Side-chain replacements in a minibinder against a terpene synthase

The target is a terpene synthase from Micromonospora.

Target sequence: MEGVRLLTDLISWLFVMDDACDEDGLGTDPGRLAPAIGALLDVLDQCGDPAARPPTEAGPLGAALHDLCRRTRAQGRSALLLRFVSQLREYLLALLWEATNRERQRVPGVTEYVQLRRHIGGVHPCLTLTDLASGRPPGPTRRADPALTALDLLAVDLICWCNDLFSYGKESRADPDAHNLVTVIAQEGGLDEADALRAAADRFNRGLAAYLDAEEALLASGDDGLHEPLASRRNWVRATYDWSVMAARYA

Starting binder: MEELKEKMEEFVEEAEEIFEKEIENGDYTAAFTELLKIGKEKGFPEKIYYKAGILVMSIFGYDDLFEVV

Computed backbone of the complex, before any changes:
Amino acid sequence: MEGVRLLTDLISWLFVMDDACDEDGLGTDPGRLAPAIGALLDVLDQCGDPAARPPTEAGPLGAALHDLCRRTRAQGRSALLLRFVSQLREYLLALLWEATNRERQRVPGVTEYVQLRRHIGGVHPCLTLTDLASGRPPGPTRRADPALTALDLLAVDLICWCNDLFSYGKESRADPDAHNLVTVIAQEGGLDEADALRAAADRFNRGLAAYLDAEEALLASGDDGLHEPLASRRNWVRATYDWSVMAARYA
Amino acid sequence: MEELKEKMEEFVEEAEEIFEKEIENGDYTAAFTELLKIGKEKGFPEKIYYKAGILVMSIFGYDDLFEVV
């Protein structure tokens, strides 16, 4: 099965989930959101079993999520399937984390936000399906290497922070309750908007330097099996920045 | 849901063709511009075509090796 199609459908699924949370106020109401998340977690517990039927309570989003998991299982890479399912579980639980902050009008501190943003961005499962699409994903031993895990965290951070930086003005106007790296930095430091933007950009630049150092160290290890995984992370980070710049120019 | 999936799959297929042409011509800026135009023509909400563009760029925009080994 073409891994690119799975990636495409995951992005569509993530958008519909995010849209559902945004349009009905659901993402700011943990009491309403929790049962919906619970039903989707039941789908993830089925782990793509082709004999399983998603619970009715999970609705069309649950049926689509089951289809994603089933098609991912069909690729025959059980370690990647389990990783994919785990990352989506983290995404769903993080939506409840965010909903609680938003219901209470509580802006998290920077440390909390960075963790939350890693999960609600949906980037981790995208990277996992990118590995699946490559045809030669990292094996379990390589995937367990703390250095590769650390590089993935940096890549996810860079992608999420880049999105926050380029979407800040639009997001804050469209949903004043939505949190963004710039807003979180401003609140924690008592900074005005210009200083918060500069601080967020500086954080991104330091993260990029750390990413490049980590990548160089992994390449220097001489493990040729890292070449494709590293190139894919670099491409995701580059694509996020390049696309954001181009989209902002023509929007 | 099914309509969005179809539109995204069409966008990705068109994008692959565009990058194949523009990589041969070395004009990645033209490829970016054409993808933005197609995303708007398909009526994607802004959030979705930004994410769709990132996906397409990450898979097709640089997969022609970038001078690697």

All structures and binding outcomes here are computer predictions, not measurements.

Is I48V+G53T bad news for the starting binder's predicted binding? Yes, it is. In the binder's third helix, Ile48 rests on target Phe15 and Gly53 grazes target Trp243. The mutant has no reliable pose, so lost nonpolar contact or crowding by threonine is only a guess.

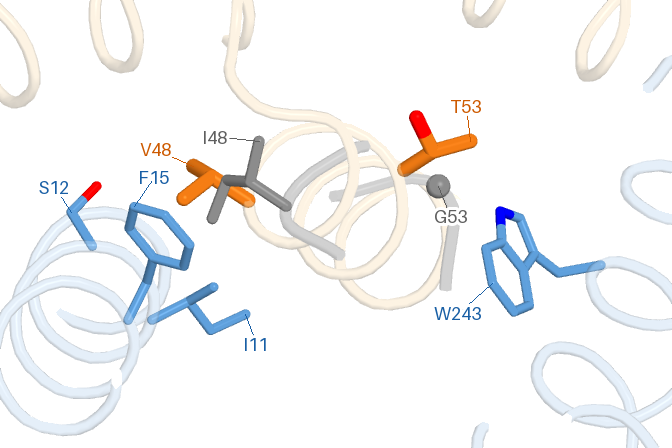
I48V+G53T near target Phe15 and Trp243, with old side chains gray, new ones orange and target residues blue. In every panel, a dashed line is a polar contact in that particular model; a bond that most other predictions lack is treated as absent in the text.

In the model, does E9Y+V68Y tighten or loosen the complex? It tightens it, and this mutant becomes the incumbent. Glu9, in the binder's first helix, sits near the like charge of target Asp9. Tyrosine instead hydrogen-bonds to that aspartate and lies against target Arg5 and Thr8. In the tail, Tyr68 loses valine's contact with target His227, making position 9 the likelier source of the gain.

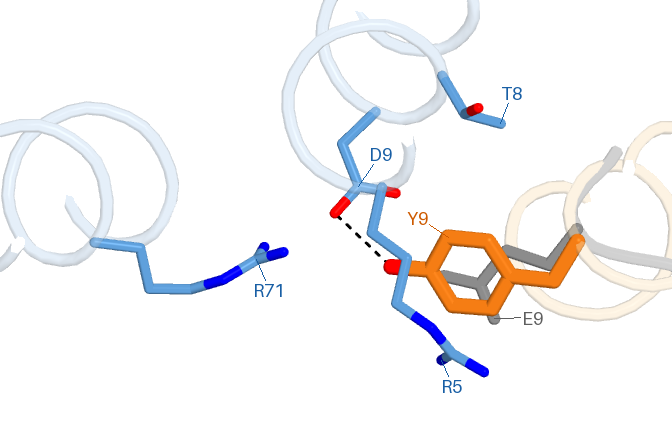
E9Y beside target Arg5, Thr8 and Asp9.

Is K5E+Y68V a predicted improvement or a regression? A regression from the incumbent. The first-helix replacement trades a like-charge encounter with target Arg71 for one with target Asp9, and binder Tyr9 loses its hydrogen bond there. Neither tail residue makes steady contact, so the added acid is the likelier problem.

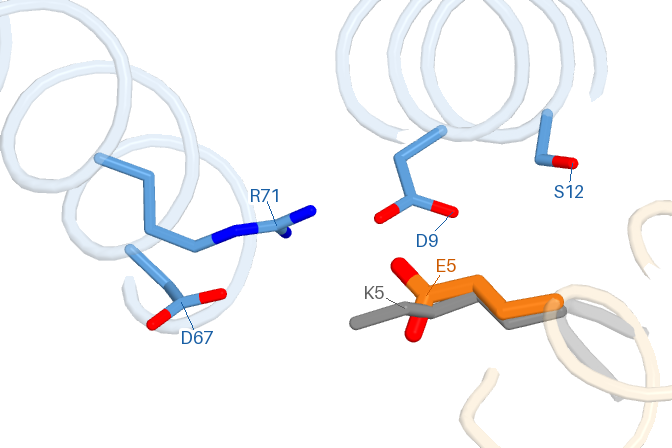
K5E near target Asp9, Asp67 and Arg71.

Does Y50F+F66M spell trouble for predicted binding? Yes, it falls behind the incumbent. Phe50, in the third helix, still leans on target Trp243 and adds target Ser244, but lacks tyrosine's backbone hydrogen bond with that tryptophan. Tail position 66 has no steady partner either way. The missing hydroxyl may matter.

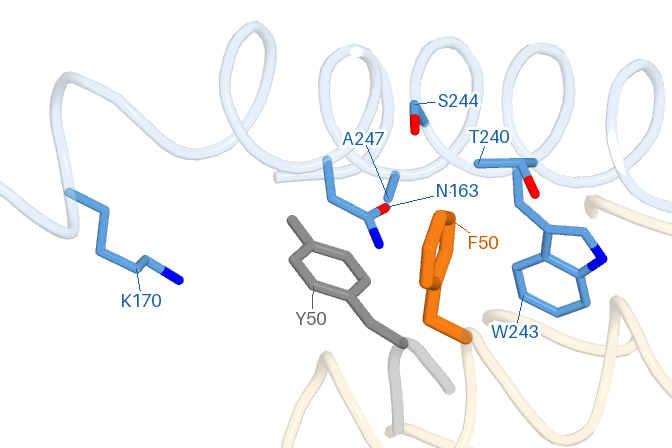
Y50F among target Asn163, Trp243 and Ser244.

Does L36F+E46V make the modelled complex tighter or looser? Looser. In the second helix, Phe36 keeps leucine's contact with target Tyr250 and reaches target Ala247, which binder Phe32 loses. In the third, uncharged Val46 cannot keep glutamate's salt bridge to target Lys170, plausibly the greater cost.

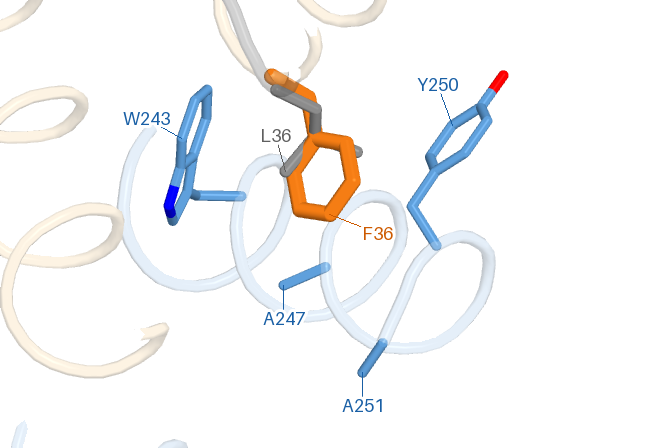
L36F beside target Ala247 and Tyr250.

Is I54M+Y68F expected to improve on the incumbent? No, it regresses. Third-helix Ile54 nestles among target Trp236, Ala239, Thr240 and Trp243, whereas methionine retains only the threonine. Phe68 finds target Leu208, Leu212 and Arg234, apparently without compensating. A compact, branched side chain seems to suit position 54 better than a flexible one.

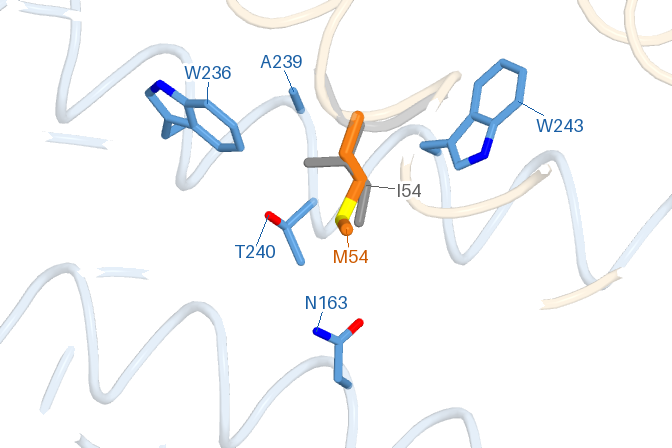
I54M among target Trp236, Ala239, Thr240 and Trp243.

Would K47I+I48T be bad news for computed binding? Yes, very bad, and no trustworthy pose emerges. Both original third-helix residues touch target Phe15, and Lys47 forms salt bridges with target Asp18 and Asp22. The mutant removes that charge and puts a polar group by the aromatic ring; either could hurt.

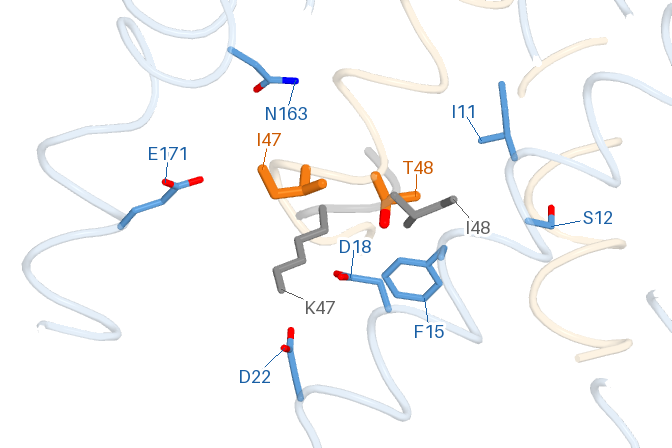
K47I+I48T near target Phe15, Asp18 and Asp22.

In the model, does L4T+L35F tighten or loosen the complex? It loosens it greatly, leaving the pose uncertain. First-helix Leu4 lies against target Ser12 and Phe15, and second-helix Leu35 against target Trp243. Threonine may cover too little surface, or phenylalanine may be too bulky.

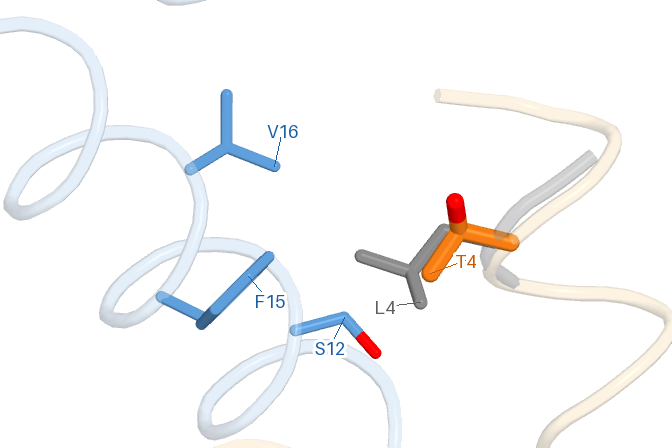
L4T beside target Ser12, Phe15 and Val16.

For predicted binding, is M8T+Y68E an advance or a regression? A regression. In the first helix, Met8 packs against target Thr8, while the shorter threonine hydrogen-bonds to target Ser12. Binder Tyr9 loses its hold on target Asp9, and Glu68 finds no steady partner. The new hydrogen bond seems a poor exchange for nonpolar packing.

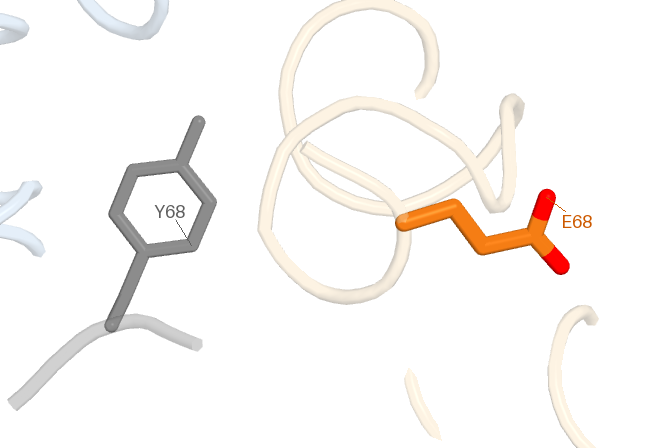
Y68E, with the old binder laid onto the new pose and no target residue close enough to draw.

Is A52K+L65G bad news for modelled binding? Yes, severely so, with no dependable pose. Third-helix Ala52 has no steady target contact, and tail residue Leu65 touches target Asn235. Glycine removes that side chain and adds flexibility, while lysine might disturb the binder's own packing; the contacts cannot decide.

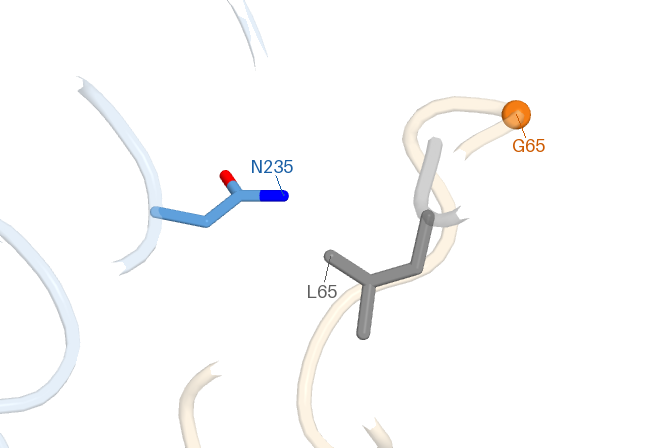
L65G near target Asn235, with the mutant laid onto the earlier design's pose.

Is E13R+S58E predicted to tighten or loosen the complex? To loosen it sharply, with the placement unresolved. First-helix Glu13 forms a salt bridge with target Arg5, which arginine would be expected to repel. Third-helix Ser58 sits against target Trp236, where a long, charged glutamate may not fit.

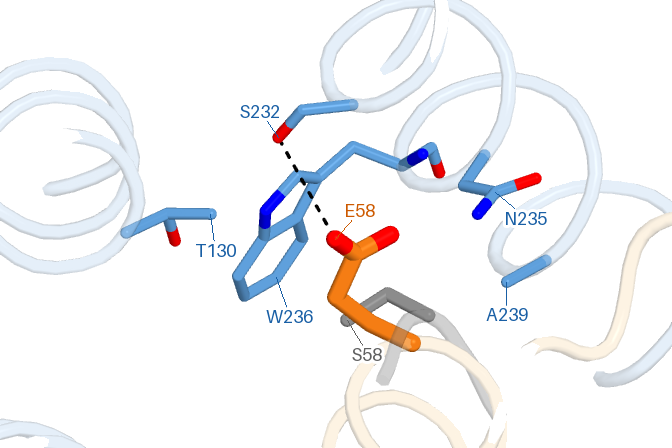
S58E near target Asn235, Trp236 and Ala239.

Is E16D+F66L a computed improvement or a regression? A regression. First-helix position 16 has no steady partner either way. In the tail, Leu66 gains a backbone hydrogen bond with target Arg234 and contact with target Arg238, but binder Glu13 loses its salt bridge to target Arg5. Aspartate, a poorer helix former, may unsettle that helix.

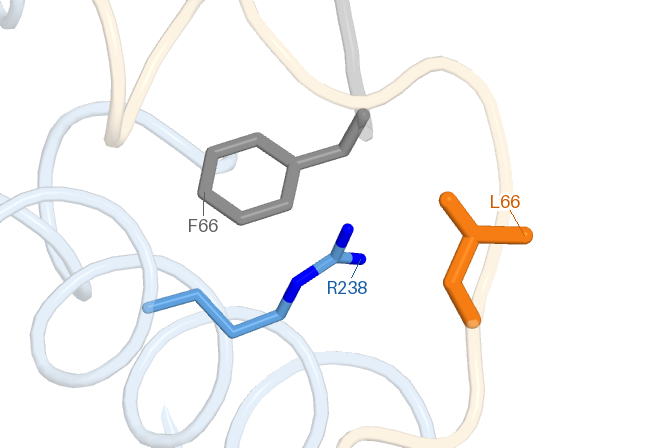
F66L beside target Arg238, with the old binder laid onto the new pose.

Does M1F+G53M bode ill for predicted binding? Yes, it fares far worse and yields no credible pose. Terminal Met1 fits against target Trp13, Val16 and Ala64, where a rigid ring may be awkward. Both mutants that enlarge Gly53 lose ground, suggesting little room near target Trp243, though each carries another replacement.

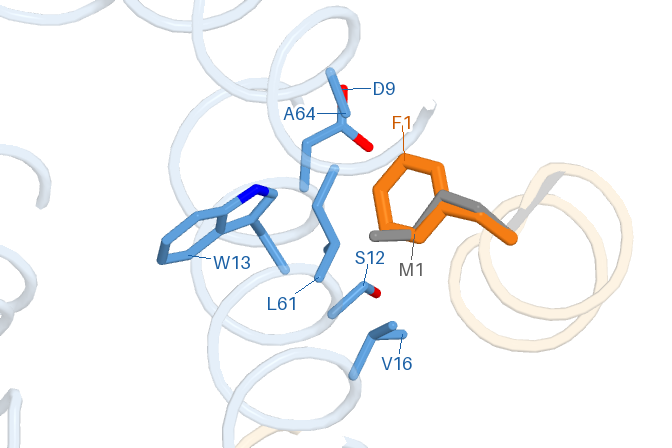
M1F among target Trp13, Val16 and Ala64.

In the model, does F32Y+I59L tighten or loosen the complex? It tightens it greatly, giving a new incumbent. Second-helix Tyr32 keeps phenylalanine's contacts with target Trp243, Met246, Ala247 and Tyr250. Third-helix Leu59, like isoleucine, only brushes target Val4 and Leu7. Binder Tyr28 and Met57 now reach target Met246, and Met57 also meets target Asp242. Better seating is possible, but the replaced residues' own contacts do not explain the gain.

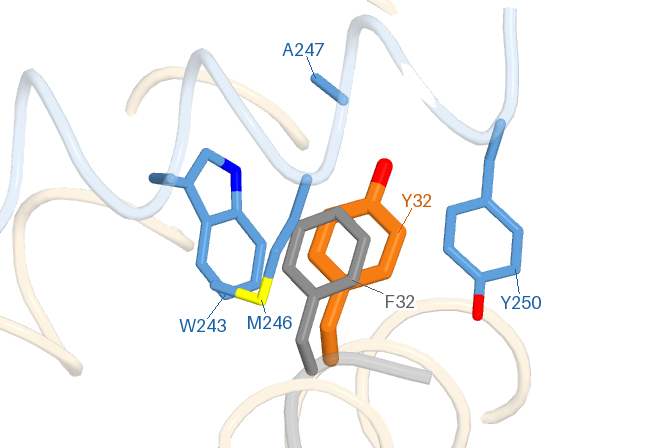
F32Y against target Trp243, Met246, Ala247 and Tyr250.

Against this incumbent, is L4I+K7Q a predicted improvement or a regression? A large regression, without a reliable pose. In the first helix, Leu4 touches target Ser12, while Lys7 has no steady partner. Isoleucine, like threonine earlier, branches close to the backbone, which may suit position 4 poorly, although neither is tested alone.

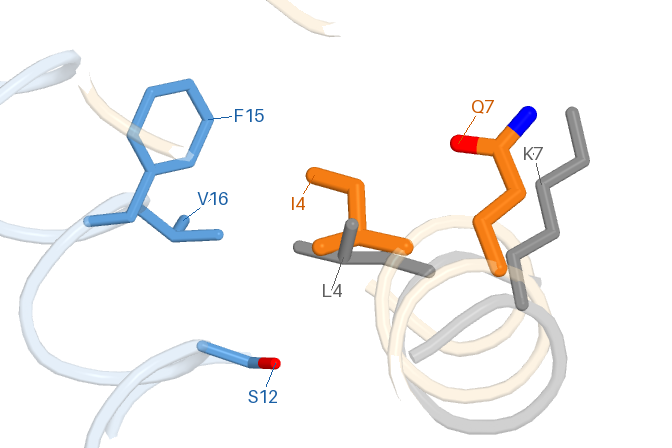
L4I+K7Q near target Ser12, Phe15 and Val16.

Is Y50F+L55I bad news for predicted binding? Yes, very bad, and the pose shifts. Binder Tyr50 now hydrogen-bonds to target Asn163 and Ser244; phenylalanine cannot, though it touches target Thr240 and Trp243. Nearby in the third helix, Ile55 keeps target Leu7 but trades leucine's contact with target Trp236 for target Thr8 and Ile11. Both Y50F mutants lose ground, consistent with a useful hydroxyl.

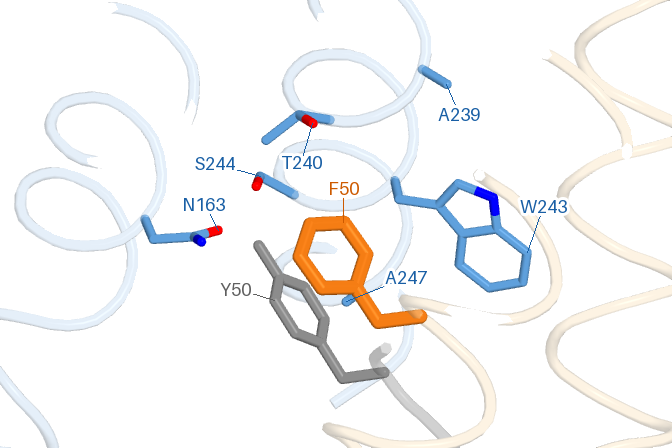
Y50F among target Asn163, Thr240, Trp243 and Ser244.

The best design carries E9Y+F32Y+I59L+V68Y. Its interface is modelled with confidence, and it is predicted to bind far better than the start.

Final binder: MEELKEKMYEFVEEAEEIFEKEIENGDYTAAYTELLKIGKEKGFPEKIYYKAGILVMSLFGYDDLFEYV

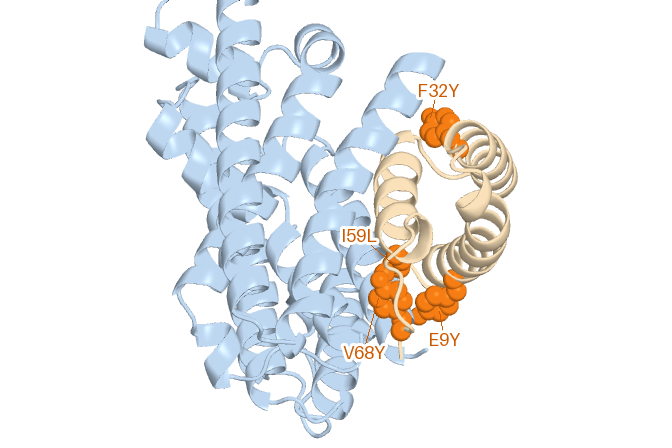
The final complex, with the target pale blue, the binder pale orange and side chains that differ from the start as orange spheres.

Because the replacements come in pairs, lessons about single positions remain inferences. The predictions favor nonpolar and aromatic cover over the target's Trp236 to Tyr250 stretch, from binder Tyr32, Leu35, Ile54, Leu55 and Met57, with small residues at 53 and 58. They favor binder Met1, Leu4, Met8 and Ile48 along the target's Thr8 to Val16 stretch, and Leu59 in company with Tyr32.

The favored polar contacts pair binder Tyr9 with target Asp9 and binder Tyr50 with target Asn163 and Ser244, while the unvaried binder Tyr62 hydrogen-bonds to target Asp242. Salt bridges join binder Glu13, Glu46 and Lys47 to target Arg5, Lys170 and Asp18/Asp22, respectively. The predictions argue against acids near target Asp9, removing those bridges, crowding the small positions, and counting on new tail contacts to repay losses along the helices.